A tryptophan sat on a helix of our target, a STAS domain-containing protein from Acidobacteriota. Its broad indole ring had hydrophobic residues and arginines for neighbours, with a stretch of loop nearby. We followed a 123-residue nanobody against this site, one mutant at a time. All the structures and binding outcomes came from computation, and none was measured.

The target sequence: MLTIGKRFEEAGAVTLSLAGKFSGGCIGELRRAIDAARRKHQQVVIDLGEVTLIDRPCLQFLADQIRRDIKLVNCPEYIQPWICRESSG

The starting nanobody: QVQLQESGGGLVQAGDSLRLSCAASGRTDGILGMGWFRQAPGKEREFVAASAYSLHYADSVKGRFTISRNNAKNTVYLQMNSLKPEDTAVYYCVAPEALTPLPYSDESIYDYWGQGTQVTVSS

Here is the predicted structure of the unmutated complex.
Amino acid sequence: MLTIGKRFEEAGAVTLSLAGKFSGGCIGELRRAIDAARRKHQQVVIDLGEVTLIDRPCLQFLADQIRRDIKLVNCPEYIQPWICRESSG
Amino acid sequence: QVQLQESGGGLVQAGDSLRLSCAASGRTDGILGMGWFRQAPGKEREFVAASAYSLHYADSVKGRFTISRNNAKNTVYLQMNSLKPEDTAVYYCVAPEALTPLPYSDESIYDYWGQGTQVTVSS
């Protein structure tokens, strides 16, 4: 089960902290949180530090969000080569 | 739902080569990797190799076995060279449903298992 926490930053940004299993059934909830932040003109940062499982639909979803200027932070090493390591190069 | 079907097993002499194949069918568009475990008679299953973002091998087969993939066919291959009698086992094709922090040698990460193909290496 995925838990999405919110941290509001003073610079008009919001950090969405993901914890638990990030599987395809969770994309809708995360997309809604991202869309809500965008409607408020907030910069969105996704914190992956407590993700314990991720499937391919979710990897693809994150790749799509990176192309839309969403930043990922605290990417676990087991995820990095699939999505995060390439962005650092 | 992913089904895995191994082929290519058989009886060979020590020093021979053998190539195993594993074809995935069903909902294969989500597959992140495929690999192989083996189980010798009276022993626990052990990791052999996996092809995911990178290639992973058990120490006992490094330099002798090579894993490769044909993504268009959703097929993984295990080229086994310099076979030894201790390589005698049932070889199982495996695939995980998702990525986890556990190592590829941990059998608990694999959600899909084939029926197995017998490899027998006589001395």

Numbering ran sequentially along each chain, with no antibody numbering scheme. On the target, that tryptophan was W82, and R56, L59, P81 and R85 were also in helices, while T52, L53, I54, D55 and Y78 lay in loops.

In the starting model, the nanobody approached with all three CDRs. L32 in CDR1, A52 and Y53 in CDR2, and L99 in CDR3 met target W82, while CDR3 residues 98 to 101 ran along the target's loop residues. Each mutant was built on the best design so far and compared with it.

## Mutant 1: A98N and L99F

We began in CDR3 with A98N and L99F, and the modelled interaction got much weaker. Binder A98 had rested against target L53 and D55. Binder L99 had touched target I54, Y78 and W82, and its backbone had hydrogen-bonded to that of I54. The mutant could not be placed reliably on the target. Both side chains had grown, so crowding was plausible, but neither could be blamed alone.

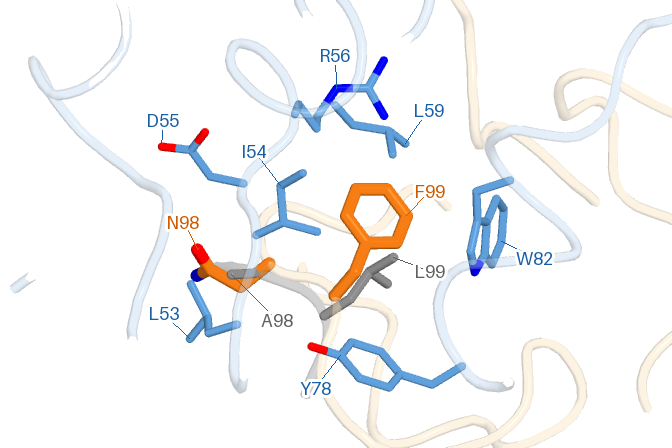
A98N and L99F near target L53, I54, D55, Y78 and W82, with old side chains in gray, new ones in orange and target residues in blue. The close-ups each come from a single predicted structure, whose polar contacts are dashed; the text goes by what most predictions agree on, which may be fewer bonds.

## Mutant 2: P101Y and Y104F

Next came P101Y and Y104F, also in CDR3, for a predicted loss. Like the proline, binder Y101 lay against target T52 and Y78, and it added a hydrogen bond between its backbone and that of T52. At binder position 104, phenylalanine lost the tyrosine's faint contact with target W82. The extra hydrogen bond was therefore not enough. Proline's rigidity or the tyrosine hydroxyl may have been missed.

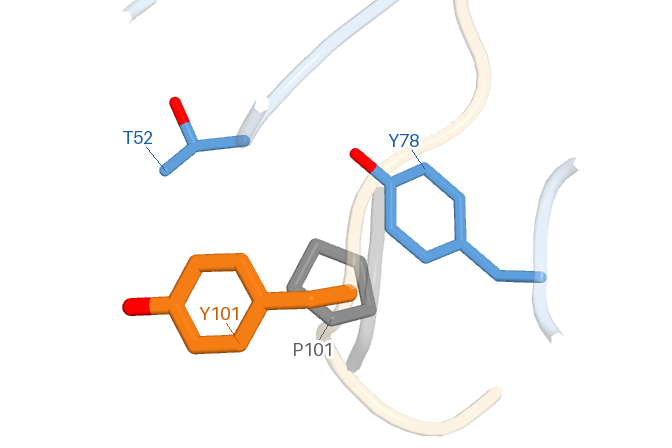
P101Y beside target T52 and Y78.

## Mutant 3: T100G

T100G, in CDR3, was computed to be strongly unfavorable. The threonine had leaned on target L53, and with glycine there was no dependable binding mode. Glycine removes the side chain and frees the backbone, so it may have cost both that contact and the shape of the loop.

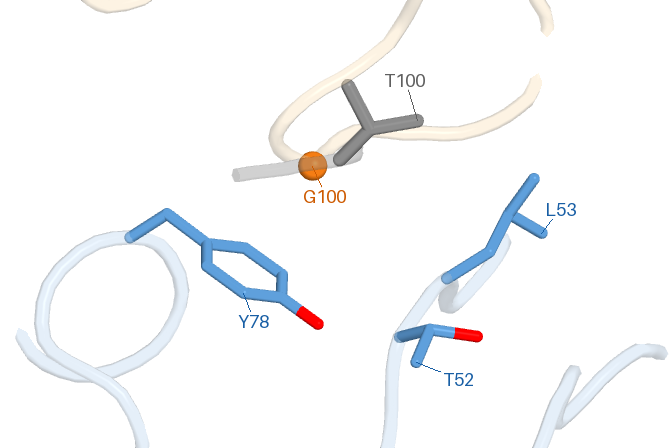
T100G with target T52, L53 and Y78.

## Mutant 4: L32G

In CDR1, L32G brought a large predicted loss. The leucine had reached target R56, L59 and W82, and without it the position of the nanobody became uncertain. Leucine suits such a spot, since it can cover both hydrophobic side chains and the carbon stem of an arginine. Glycine presumably left that space empty.

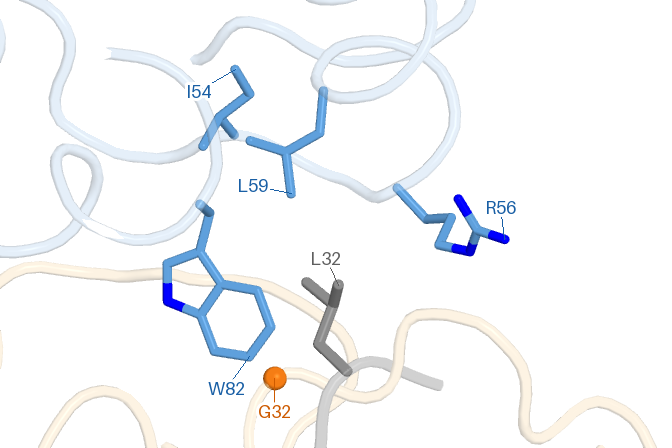
L32G among target I54, R56, L59 and W82.

## Mutant 5: L99W

With L99W alone, the modelled interaction weakened sharply. The CDR3 leucine had fitted among target I54, Y78 and W82, whereas the tryptophan mutant gave no trustworthy complex. Tryptophan is hydrophobic too, so the likely trouble was a large, rigid ring in a space suited to leucine.

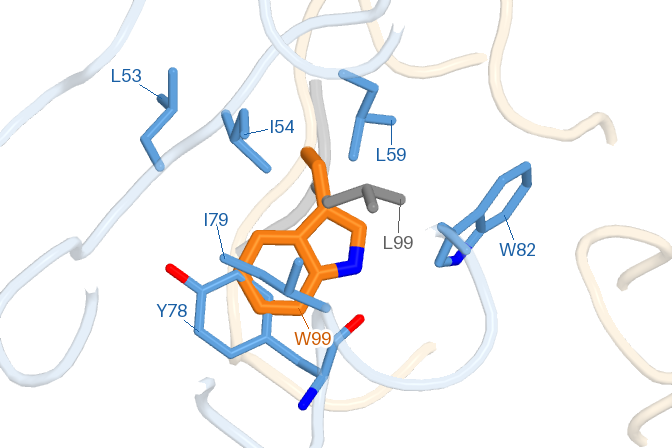
L99W, laid onto the earlier design's pose, among target I54, L59, Y78, I79 and W82.

## Mutant 6: L99Y

L99Y was also computed to be highly unfavorable. Again, leucine's contacts with target I54, Y78 and W82 gave way to an uncertain placement. Every aromatic tried here had now come with a large predicted loss, which suggested a poor fit for flat rings despite the aromatic neighbours. The starting nanobody remained the best design so far.

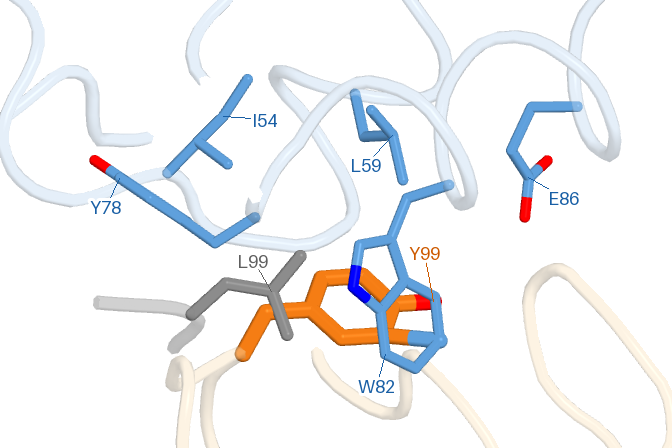
L99Y with target I54, L59, Y78 and W82.

## Mutant 7: E97V

E97V, in CDR3, made the modelled interaction stronger. The glutamate had only grazed target D55, and the valine grazed D55 and R56. Elsewhere, binder Y53 gained a contact with target R85. Removing a negative charge near an aspartate may have eased repulsion, though such light contacts left the reason uncertain. We carried V97 forward in the best design so far.

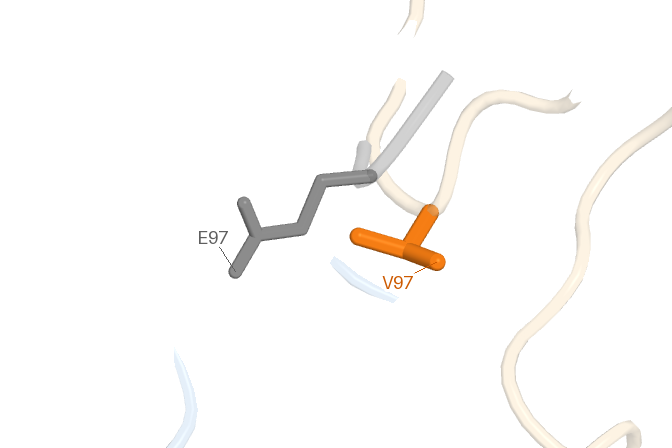
E97V, with no target residue close enough to be drawn.

## Mutant 8: G30P and V97K

Combining G30P in CDR1 with V97K in CDR3 gave a large predicted loss. Binder G30 had brushed target R56, and V97 had brushed D55 and R56. The mutant had no reliable placement. Proline could have forced CDR1 out of a shape that glycine allowed, or lysine could have been repelled by target R56. The pair did not separate these possibilities.

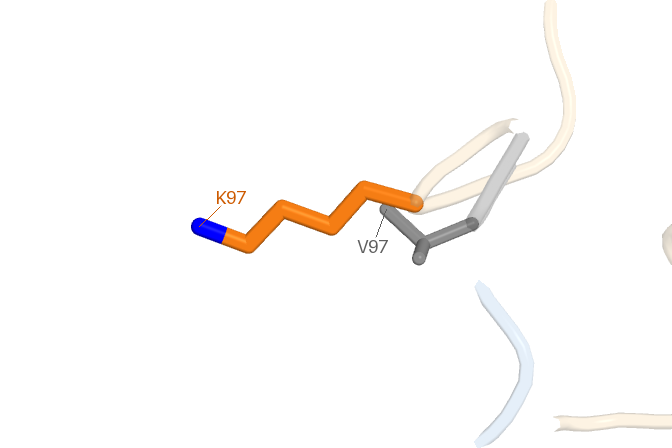
V97K, laid onto the earlier design's pose, with no target residue near enough to be drawn.

## Mutant 9: L32V

Back in CDR1, L32V weakened the modelled interaction. In the best design so far, the leucine touched target R56 and W82, but valine kept only W82. A backbone hydrogen bond from binder D29 to target R56 also disappeared, as did the contact of binder Y53 with target R85. Taken with the glycine result, this suggested that the position needed leucine's reach.

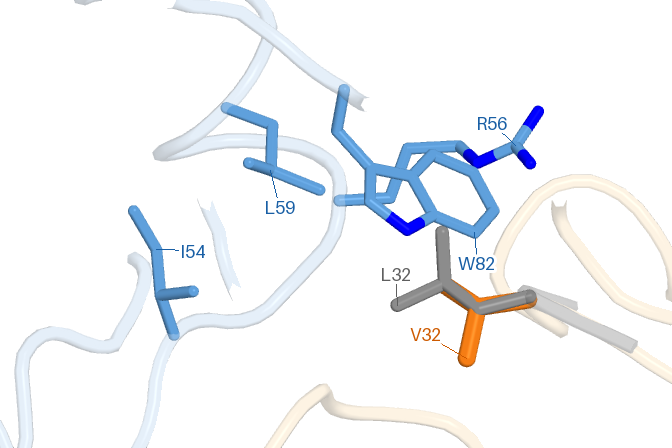
L32V near target I54, R56, L59 and W82.

## Mutant 10: T100F

T100F was computed to be unfavorable. The phenylalanine in CDR3 still met target L53, as threonine had. However, binder D29 lost its hydrogen bond to target R56, and binder Y53 lost touch with target R85. The bulkier residue may have shifted the whole nanobody, keeping its own contact at the expense of distant ones.

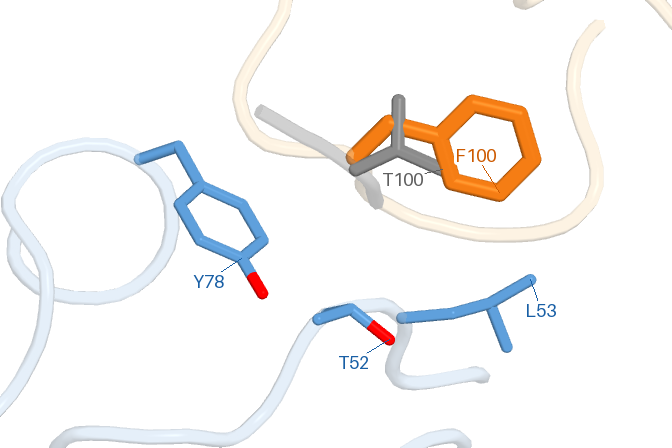
T100F alongside target T52, L53 and Y78.

## Mutant 11: L32W and L99I

The pair L32W and L99I made the modelled interaction far weaker. Binder L32 had contacted target R56 and W82, while binder L99 had sat among target I54, L59, Y78 and W82. With both replaced, no convincing complex emerged. Tryptophan adds bulk and isoleucine branches closer to the backbone, so either could have spoiled the fit around W82.

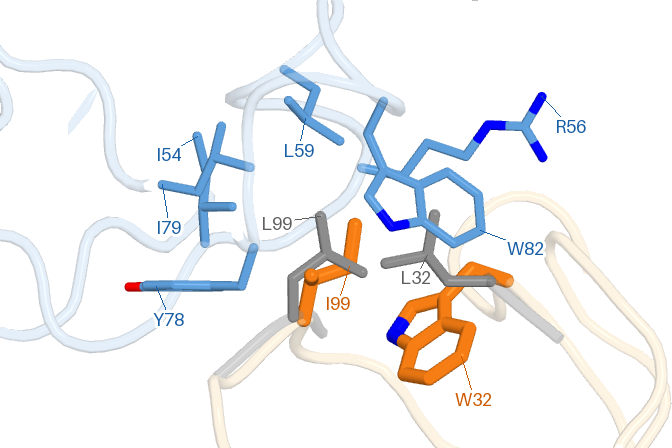
L32W and L99I with target I54, R56, L59, Y78, I79 and W82.

## Mutant 12: Y53F and P96L

Y53F in CDR2 and P96L in CDR3 together produced a predicted gain. Binder F53 kept the tyrosine's contacts with target P81, W82 and R85, so those contacts did not require the hydroxyl. Binder position 96 had no consistent contact with the target before or after. The contacts thus did not explain the gain, and neither mutation could take sole credit. Both joined V97 in the best design so far.

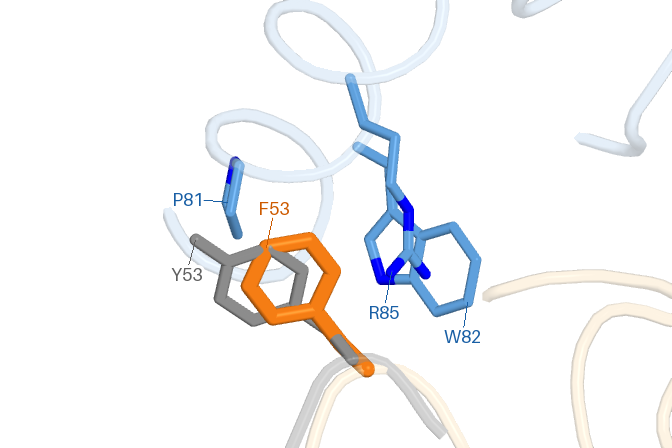
Y53F against target P81, W82 and R85.

## Mutant 13: A52G, L55P and H56V

With A52G, L55P and H56V, all in CDR2, the modelled interaction grew stronger. Binder position 52 only skimmed target W82 as either residue, and binder positions 55 and 56 made no lasting contact. The new contacts appeared elsewhere: binder L32 reached target L59 again, and binder F53 formed a backbone hydrogen bond to target R85. Glycine and proline may have reshaped CDR2 and helped the nanobody settle, although no mutation was tested separately. All three were carried forward.

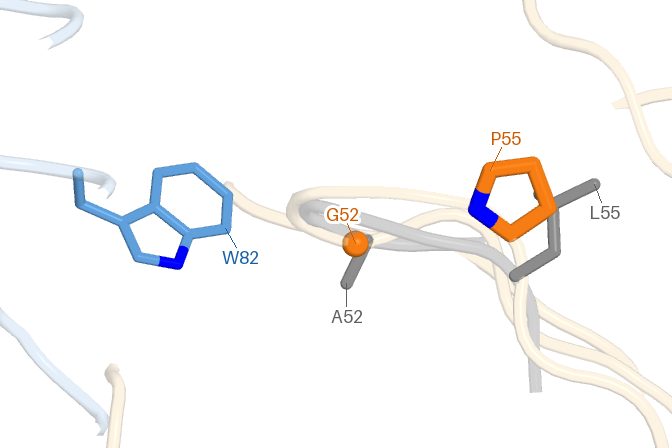
A52G and L55P, shown with target W82.

## Mutant 14: L96R, V97D and L102Y

A large predicted loss followed L96R, V97D and L102Y in CDR3. Binder positions 96 and 102 still made no regular contact with the target, and D97 grazed target D55 and R56 just as valine had. These unchanged contacts offered no explanation. Returning an acid to the vicinity of D55 may have hurt, consistent with E97V, but the other mutations could also have disturbed the loop.

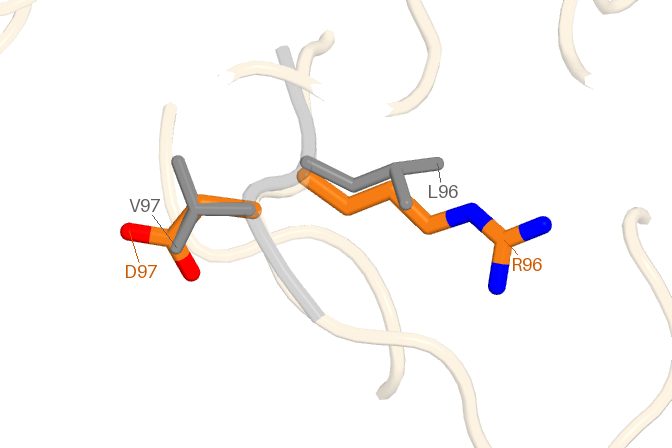
L96R and V97D, with no target residue close enough to appear.

## Mutant 15: Y104N

Y104N was computed to be very unfavorable. This CDR3 tyrosine had made only glancing contact with target W82, yet the asparagine mutant could not be positioned with any certainty. So light a contact hardly accounted for the result. The tyrosine may instead have supported the nanobody's own loop.

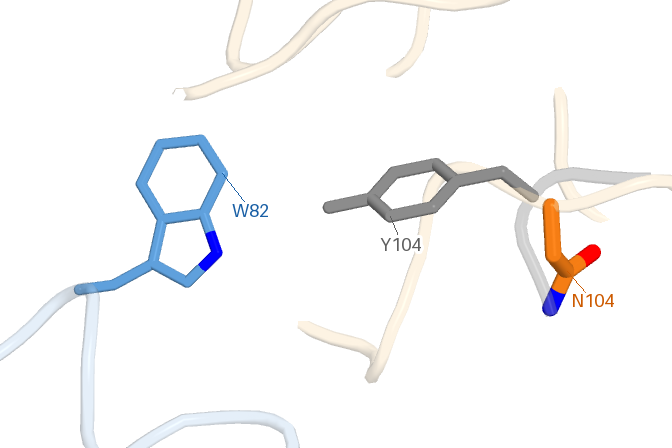
Y104N, laid onto the earlier design's pose, near target W82.

## Mutant 16: T100I

With T100I, the modelled interaction became much weaker. Isoleucine kept the contact with target L53, but binder F53 lost its backbone hydrogen bond to target R85. Isoleucine branches as threonine does, yet is larger and lacks the hydroxyl. Alongside glycine and phenylalanine, it suggested that threonine's particular size or polarity mattered in this part of CDR3.

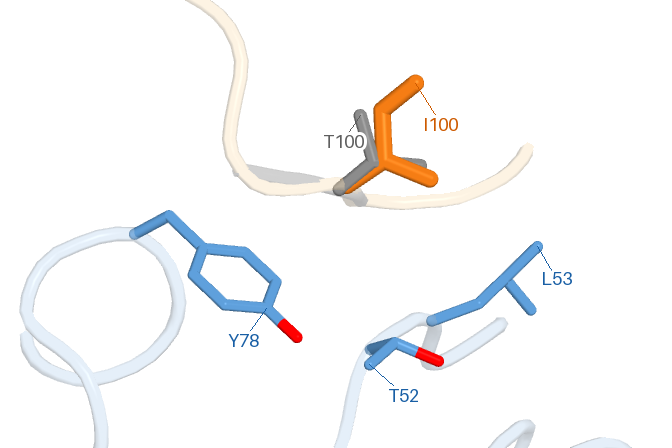
T100I next to target T52, L53 and Y78.

## The final design

The best design overall was mutant 13, carrying A52G, Y53F, L55P, H56V, P96L and E97V. Its modelled interaction was much stronger than that of the start, and its interface was predicted with confidence.

The final sequence: QVQLQESGGGLVQAGDSLRLSCAASGRTDGILGMGWFRQAPGKEREFVAASGFSPVYADSVKGRFTISRNNAKNTVYLQMNSLKPEDTAVYYCVALVALTPLPYSDESIYDYWGQGTQVTVSS

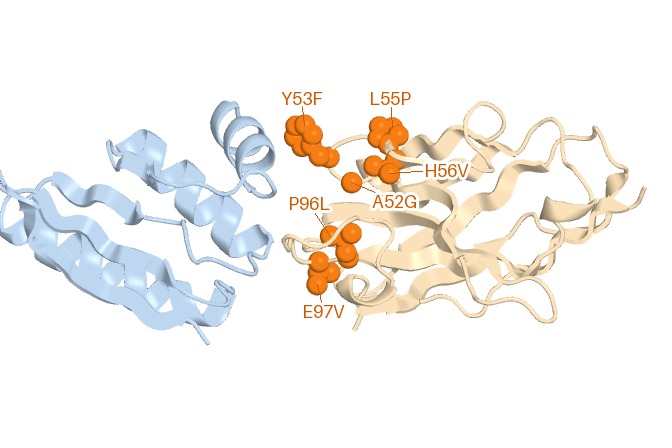
The whole final complex, with the target in pale blue, the binder in pale orange and side chains that differ from the start as orange spheres.

So what did this target want? The predictions favored hydrophobic side chains gathered around target W82: leucines at binder positions 32 and 99, and an aromatic ring at 53, where phenylalanine also covered target P81 and R85. Along the target's loop residues, the favored design kept a small alanine at 98, threonine at 100 and proline at 101. Backbone hydrogen bonds completed the interface, from binder I31 to target R56, binder F53 to target R85, and binder L99 to target I54.

The predictions argued against shortening binder L32, putting an aromatic at 99, exchanging T100 for glycine or a larger hydrophobic residue, and replacing Y104 with asparagine. At 97, they favored neutral valine over glutamate, and other charged residues fared poorly in combinations. Overall, they favored keeping the closely fitted central side chains and adjusting the residues around them.